Designing a minibinder against an exposed strand of NusA

An exposed β-strand poses a twofold chemical problem: its backbone needs hydrogen-bond partners in the right register, while the oily side chains beside it need covering. Here the strand belonged to transcription elongation factor NusA from a Thermoprotei archaeon. All structures and binding changes described are a computer model's predictions, not experimental observations.

Target sequence: MKIPICYFDAKTRTLCPKCLEKFRKGEIGRLDIDLSHDLIEIEEKYVPSLKKLVFHKAVNIDNKLIFLLVKGSRNIKKKEWKIIFRKLMKLGYPKIKIIEVEDMHDVKKIISQVISPARILSISISWYPDESYEYRVRVYKKDLRLLSYSPTIIEEAIYKITNKRIKIIFE

Starting binder: MIYVARDKDGDEPFRVIFFKLPGGGFYFEVELNVKADLPDLELDVSKSEDFLTISLDKYTVEIPL

Co-folded model of the target and the binder:
Amino acid sequence: MKIPICYFDAKTRTLCPKCLEKFRKGEIGRLDIDLSHDLIEIEEKYVPSLKKLVFHKAVNIDNKLIFLLVKGSRNIKKKEWKIIFRKLMKLGYPKIKIIEVEDMHDVKKIISQVISPARILSISISWYPDESYEYRVRVYKKDLRLLSYSPTIIEEAIYKITNKRIKIIFE
Amino acid sequence: MIYVARDKDGDEPFRVIFFKLPGGGFYFEVELNVKADLPDLELDVSKSEDFLTISLDKYTVEIPL
């Protein structure tokens, strides 16, 4: 499995200078370190197919929900995901939602994946005289019932993933 | 006033709806074409005496001030 920290750092939960710099910059967090360790253990002991997975990042919402951003989630069978989630729940992790992400720089696609199957109607950026600005994501009003999470949870998740504050608007 | 970014193929990756305010400030909205290849959504705004320059990705719009 490809992880956001060095393999040795994941095994030991101890950061080398390179990963420590990433941690200081906020590019990785404690959750990423812990999940890197635990997912490598699951790969080695229970689910070898995790070798085909790329783990990008994880974000925790209120200690109730983790968004786990990965590439190659379709390489893992449904039965194998059940094993992974059971092992993580036993370790004390809250509910985990898998988000398929090809490119962590693709903010529009990340938003689309987080709100799926709800659809983006439009994205705009409002720029104000005080030089502040905000991202506005318009979602079809009839898709509101398709959201698995409240707009507030989604907005917080997108902020933690991308460092961009969005406002979801139903139209 | 509406200002449109265009690529080489004539597609419109975004447009800017610009408002000059009575006090000399301004407000604008950038509307994205959701089908356009605009991955990082990083807004870059620079101002000269004569122009406001608004960039997303590789595309730029200049608005006369």

The binder's third strand paired with target Ile123, Ile125 and Trp127, and the following loop ran past target Val107 and Lys108. Each candidate was made by substitutions in the best binder so far, called the parent, and was compared with it.

The first candidate was Val30→Ile + Val61→Ala. Val30 paired with the backbone of target Ile125, whereas Val61 had no stable target contact. Predicted binding was essentially unchanged, so the parent stayed. Ile30 added side-chain contact with target Ile125, but binder Leu43 lost its own, perhaps cancelling the gain.

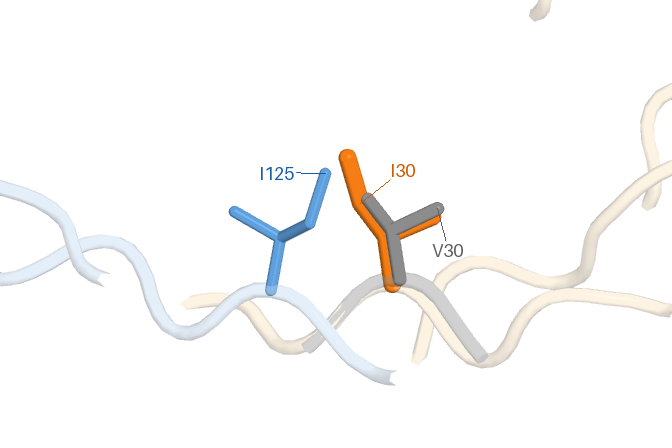
Val30→Ile beside target Ile125, with the old side chain gray, the new one orange and the target blue. The close-ups each come from a single predicted structure, whose polar contacts are dashed; the text goes by what most predictions agree on, which may be fewer bonds.

Phe28→Ala + Glu29→Asn replaced a residue that paired with and lay against target Trp127, and one that grazed target Ile125, Ser126 and Arg136. The candidate came out level in the prediction. Ala28 kept both interactions, Asn29 hydrogen-bonded to target Ser126, and binder Leu52 reached the tryptophan as Phe26 left it. The ring at 28 seemed dispensable.

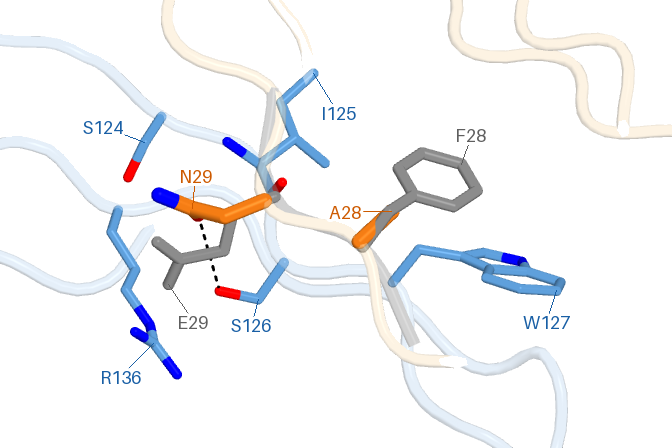
Phe28→Ala + Glu29→Asn with target Ser126, Trp127 and Arg136.

In Tyr27→Phe + Leu43→Ile, the tyrosine had rested on target Trp127 and Tyr128, and the leucine on target Ile125, Trp127 and Tyr133. The prediction hardly moved. Both replacements kept those contacts, suggesting that neither the hydroxyl nor leucine's exact branching was essential.

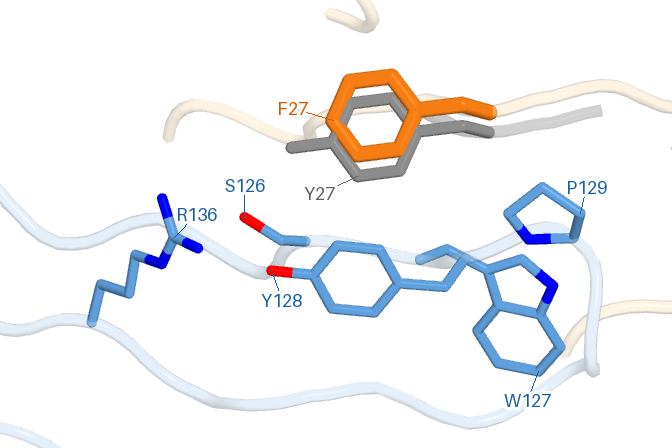
Tyr27→Phe with target Trp127 and Tyr128.

Next came Leu32→Asp + Lys35→Glu. Leu32 paired with target Ile123 and covered both it and Ile125; Lys35 only brushed target Lys108. Binding was predicted to weaken greatly, and no reliable bound arrangement emerged. Burying a carboxylate against isoleucines is costly, which makes Asp32 the likelier cause.

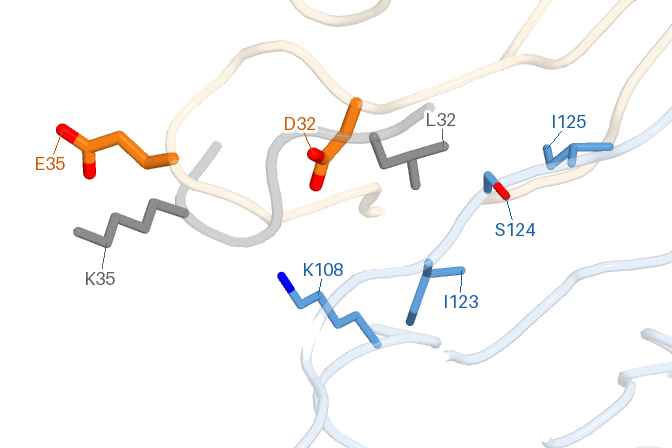
Leu32→Asp + Lys35→Glu with target Lys108, Ile123 and Ile125.

Phe28→Tyr + Glu29→Ile altered the partner of target Trp127 and its lightly engaged neighbor. This candidate came out behind in the prediction. The binder sat differently, with Tyr28 on target Pro129 and Ile29 on target Tyr128. Position 28 had lost its backbone pairing, which may explain the cost.

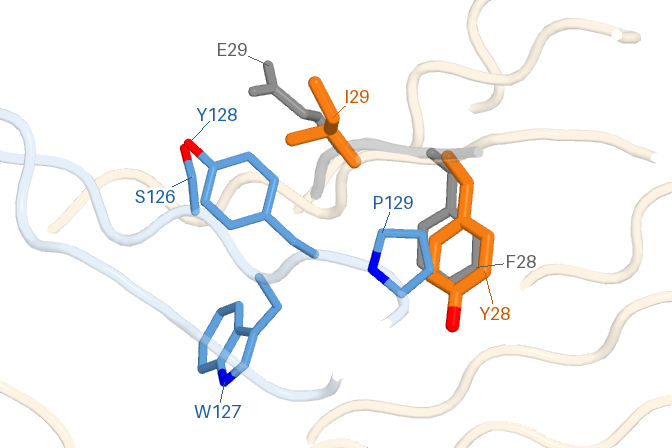
Phe28→Tyr + Glu29→Ile near target Trp127, Tyr128 and Pro129, with the old binder laid onto the new pose.

Glu29→Trp + Val30→Trp changed the glutamate near target Ser126 and the valine paired with target Ile125. The prediction put it far behind, with no dependable placement on the target. Adjacent indoles may have been too bulky to let the backbones meet.

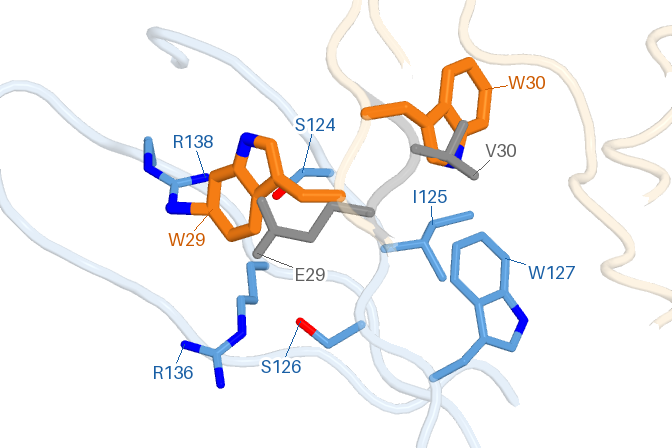
Glu29→Trp + Val30→Trp with target Ile125, Ser126 and Trp127.

Glu29→Asp + Ala36→Val involved that same glutamate and a loop alanine whose backbone hydrogen-bonded to target Lys108. Predicted binding weakened. Asp29 bonded to target Ser126, but Val36 lost the lysine bond and binder Asp37 lay near target Asp106. The missing bond and like-charge repulsion probably outweighed the gain.

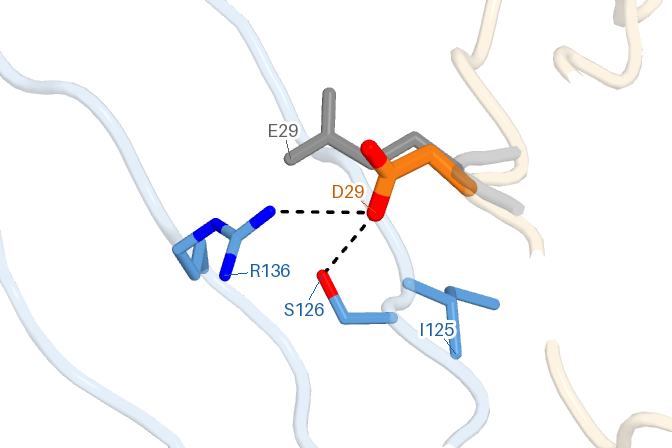
Glu29→Asp with target Ile125, Ser126 and Arg136.

Tyr27→His + Phe28→Tyr exchanged the rings lying on target Trp127, the first of which also touched target Tyr128. A large loss of binding was predicted, and the complex could not be modelled with confidence. More polar rings may suit this aromatic patch poorly.

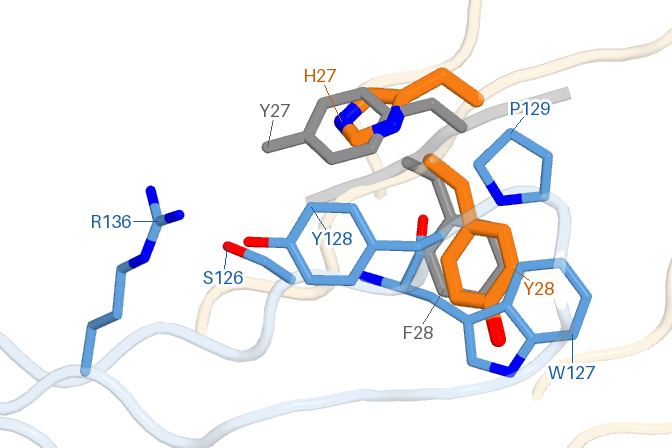
Tyr27→His + Phe28→Tyr laid onto the parent's pose, near target Trp127 and Tyr128.

In the loop, Pro39→Ser + Leu41→His replaced a proline that touched target Asp106 and bonded to the Val107 backbone, and a leucine that covered Val107 and bonded through its backbone to target Tyr135. The candidate fell far behind in the prediction. The binder shifted, with Ser39 and His41 making backbone bonds to target Lys109 and Lys108, respectively. Losing proline's rigidity and leucine's nonpolar surface plausibly unseated the loop.

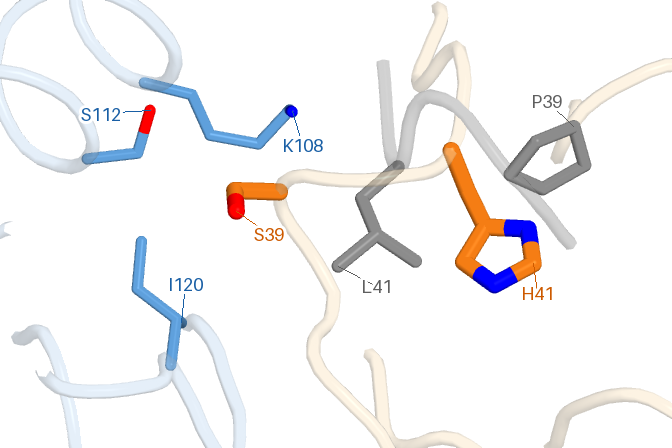
Pro39→Ser + Leu41→His near target Lys108, Ser112 and Ile120, with the old binder laid onto the new pose.

Phe28→Tyr + Leu41→His combined changes at the residues covering target Trp127 and Val107. It was predicted to weaken binding. Tyr28 kept its contacts, but His41 made no lasting ones, and binder Leu32 lifted off the target isoleucines. This pointed toward the histidine, although Tyr28 had also appeared only in candidates that came out behind.

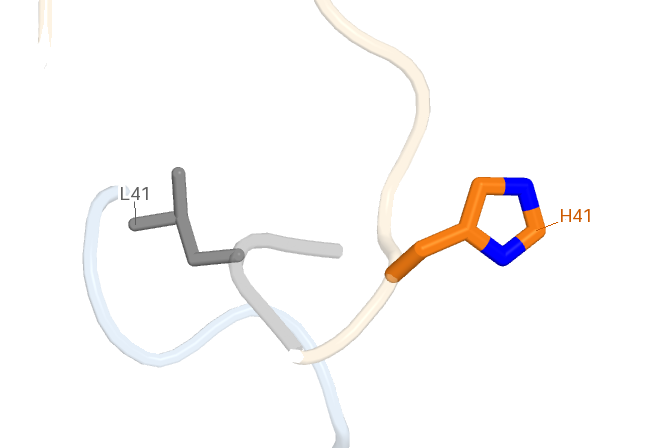
Leu41→His, with the old binder laid onto the new pose and no target residue close enough to draw.

With Leu32→Trp + Val45→Thr, the outgoing leucine had covered target Ile123 and Ile125, and the valine target Trp127. Predicted binding dropped sharply, leaving no trustworthy pose. Crowding at 32, polarity at 45, or both could have been responsible.

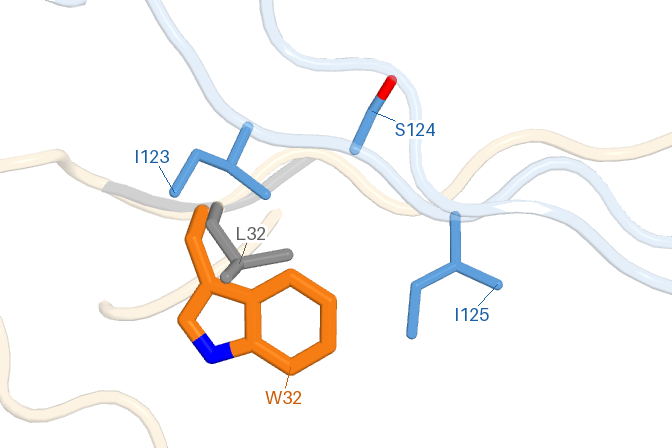
Leu32→Trp with target Ile123, Ser124 and Ile125.

Val30→Ile + Val34→Leu changed the backbone partner of target Ile125 and a valine that touched target Ser122 and bonded through its backbone to target Lys108. The candidate came out ahead in the prediction and became the parent. Ile30 contacted target Ile125, Leu34 reached target Ile123 while keeping the lysine bond, and binder Asp40 gained a backbone bond to target Lys164. Fuller coverage of the isoleucines probably helped. The earlier tie with Ile30 hinted at a role for Leu34, but that substitution was never tried alone.

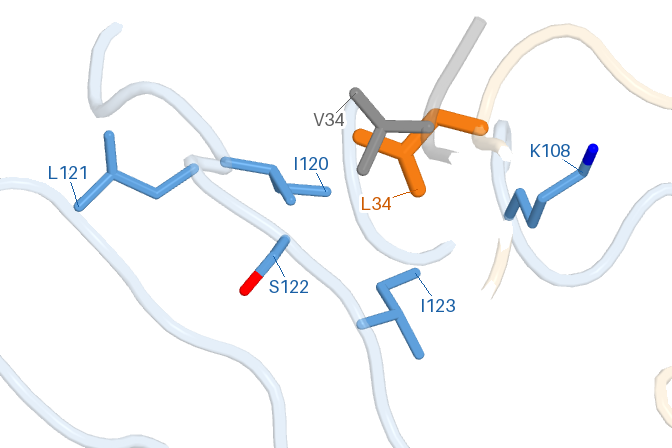
Val34→Leu with target Lys108, Ser122 and Ile123.

Glu29→Tyr + Leu38→Ser followed. In this parent, Glu29 hydrogen-bonded to target Ser124 and formed a salt bridge with target Arg138, while Leu38 skimmed target Lys108. Binding was predicted to weaken substantially. Tyr29 lay on target Ser126 and Ser38 made little contact. Binder Leu32 left target Ile125, and the backbone bonds to target Val107 and Lys164 disappeared, suggesting damage well beyond the substituted positions.

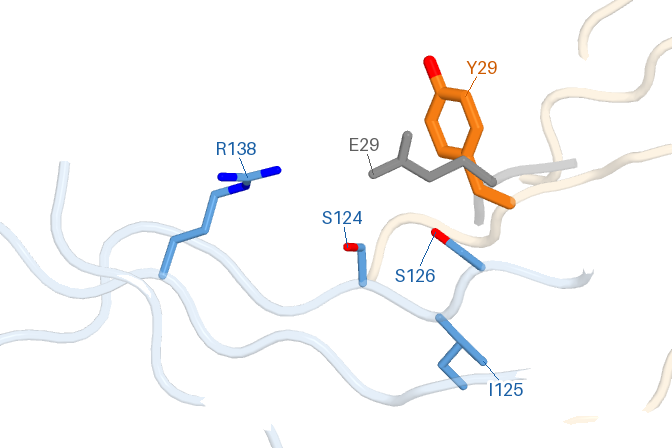
Glu29→Tyr with target Ser124, Ser126 and Arg138.

Leu38→Met + Glu42→Ala replaced the leucine near target Lys108 and a glutamate salt-bridged to target Lys164. The prediction showed no real difference. Met38 remained peripheral and Ala42 could not form the bridge. That ion pair apparently contributed little, as is common where water competes.

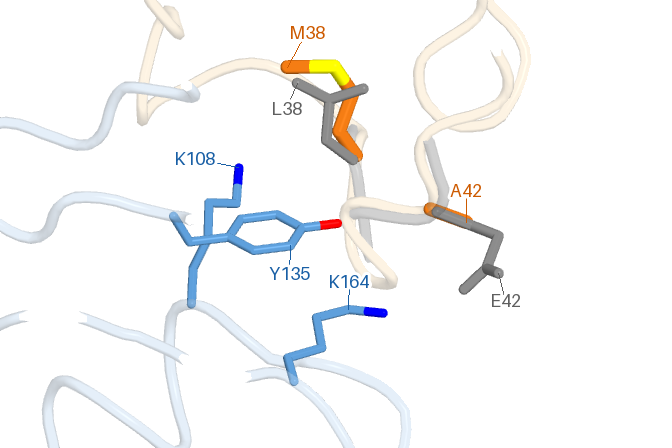
Leu38→Met + Glu42→Ala with target Lys108, Tyr135 and Lys164.

In Ile30→Glu + Glu31→Tyr, the isoleucine had paired with and covered target Ile125, and the glutamate had grazed target Ile123 and Ser124. This one came out far behind in the prediction, without a credible bound pose. As at position 32, a charge facing isoleucine was the likely problem, though the tyrosine may have contributed.

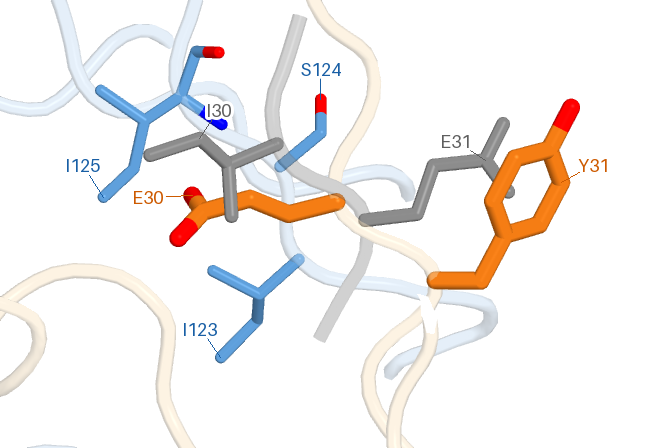
Ile30→Glu + Glu31→Tyr laid onto the parent's pose, near target Ile123, Ser124 and Ile125.

Lys35→Trp + Leu38→Asp changed loop residues that only lightly touched target Lys108. The model predicted much weaker binding. Trp35 found no steady partner; Asp38 formed a salt bridge with the lysine but sat near target Asp106. Binder Pro39 lost its bond to target Val107 and Leu32 left target Ile125, as with Ser38. Position 38 may need a nonpolar side chain to hold the loop's shape.

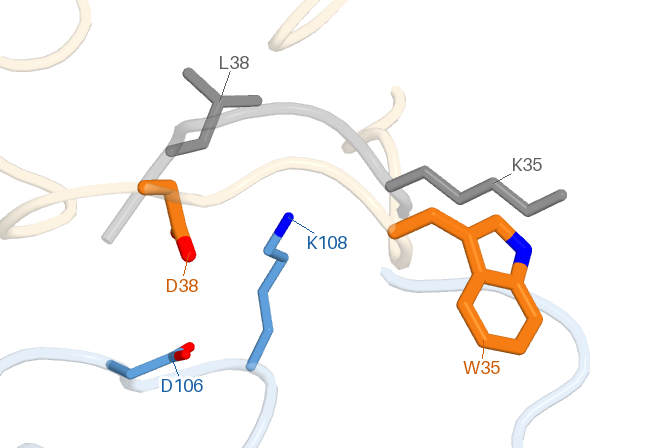
Lys35→Trp + Leu38→Asp with target Asp106 and Lys108.

Phe26→Leu + Glu42→Met removed a ring resting on target Trp127 and the charge paired with target Lys164. Predicted binding held about steady. Both replacements made only marginal contact, so neither original interaction seemed essential.

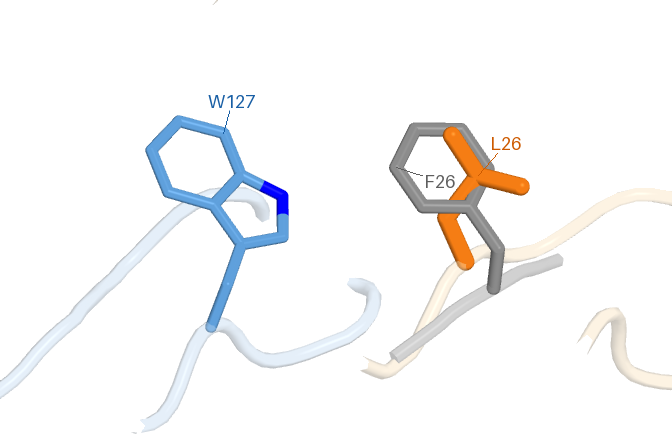
Phe26→Leu beside target Trp127.

Phe28→Ala + Glu29→Asn was then tried on the current parent, where Phe28 paired with and covered target Trp127 and Glu29 engaged target Ser124 and Arg138. It was predicted to strengthen binding and was kept. Ala28 preserved its contacts, while Asn29 only brushed the strand. Binder Leu52 reached target Trp127, Leu43 moved from that tryptophan to target Ile125, and Leu38 gained a backbone bond to target Lys108 as Leu34 lost one. Smaller side chains may have allowed repacking, but the contacts do not clearly explain why the same pair had earlier only tied.

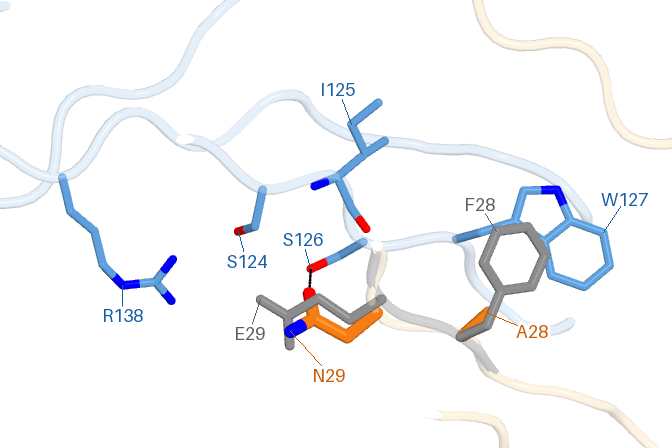
Phe28→Ala + Glu29→Asn with target Ser124, Trp127 and Arg138.

That candidate was the best overall. Carrying Phe28→Ala + Glu29→Asn + Val30→Ile + Val34→Leu, it came out far ahead of the starting binder in the prediction, with a confidently modelled interface.

Final binder: MIYVARDKDGDEPFRVIFFKLPGGGFYANIELNLKADLPDLELDVSKSEDFLTISLDKYTVEIPL

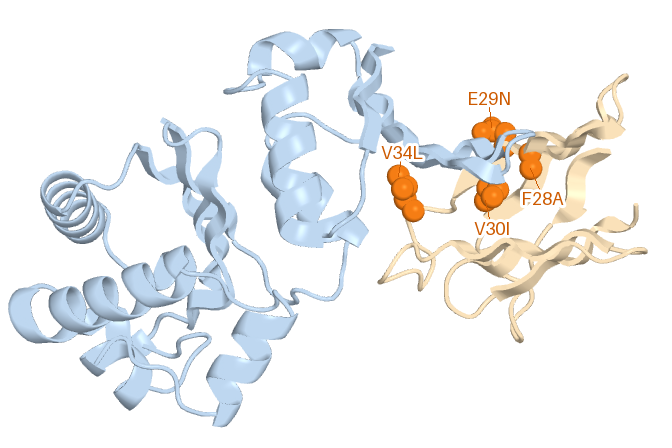
The final complex, with the target pale blue, the binder pale orange and the substituted side chains as orange spheres.

For this target, the predictions favor backbone pairing from binder positions 28, 30 and 32 to target Trp127, Ile125 and Ile123. They favor medium-sized aliphatic side chains at 30, 32 and 34 over target Ile120, Ile123 and Ile125. Around target Trp127, they favor tyrosine or phenylalanine at 27 and nonpolar residues at 43, 45 and 52, with alanine sufficient at 28 and asparagine acceptable at 29. In the loop, they favor Ala36, a nonpolar residue at 38, Pro39 and Leu41, preserving backbone bonds to target Val107, Lys108 and Tyr135. The salt bridges to target Arg138 and Lys164 appeared optional.

The predictions disfavor charge or tryptophan at 30 and 32, bulky rings at 29, tyrosine at 28, histidine at 27 or 41, and acidic groups close to target Asp106. Because substitutions always came in pairs, these single-position preferences remain inferences.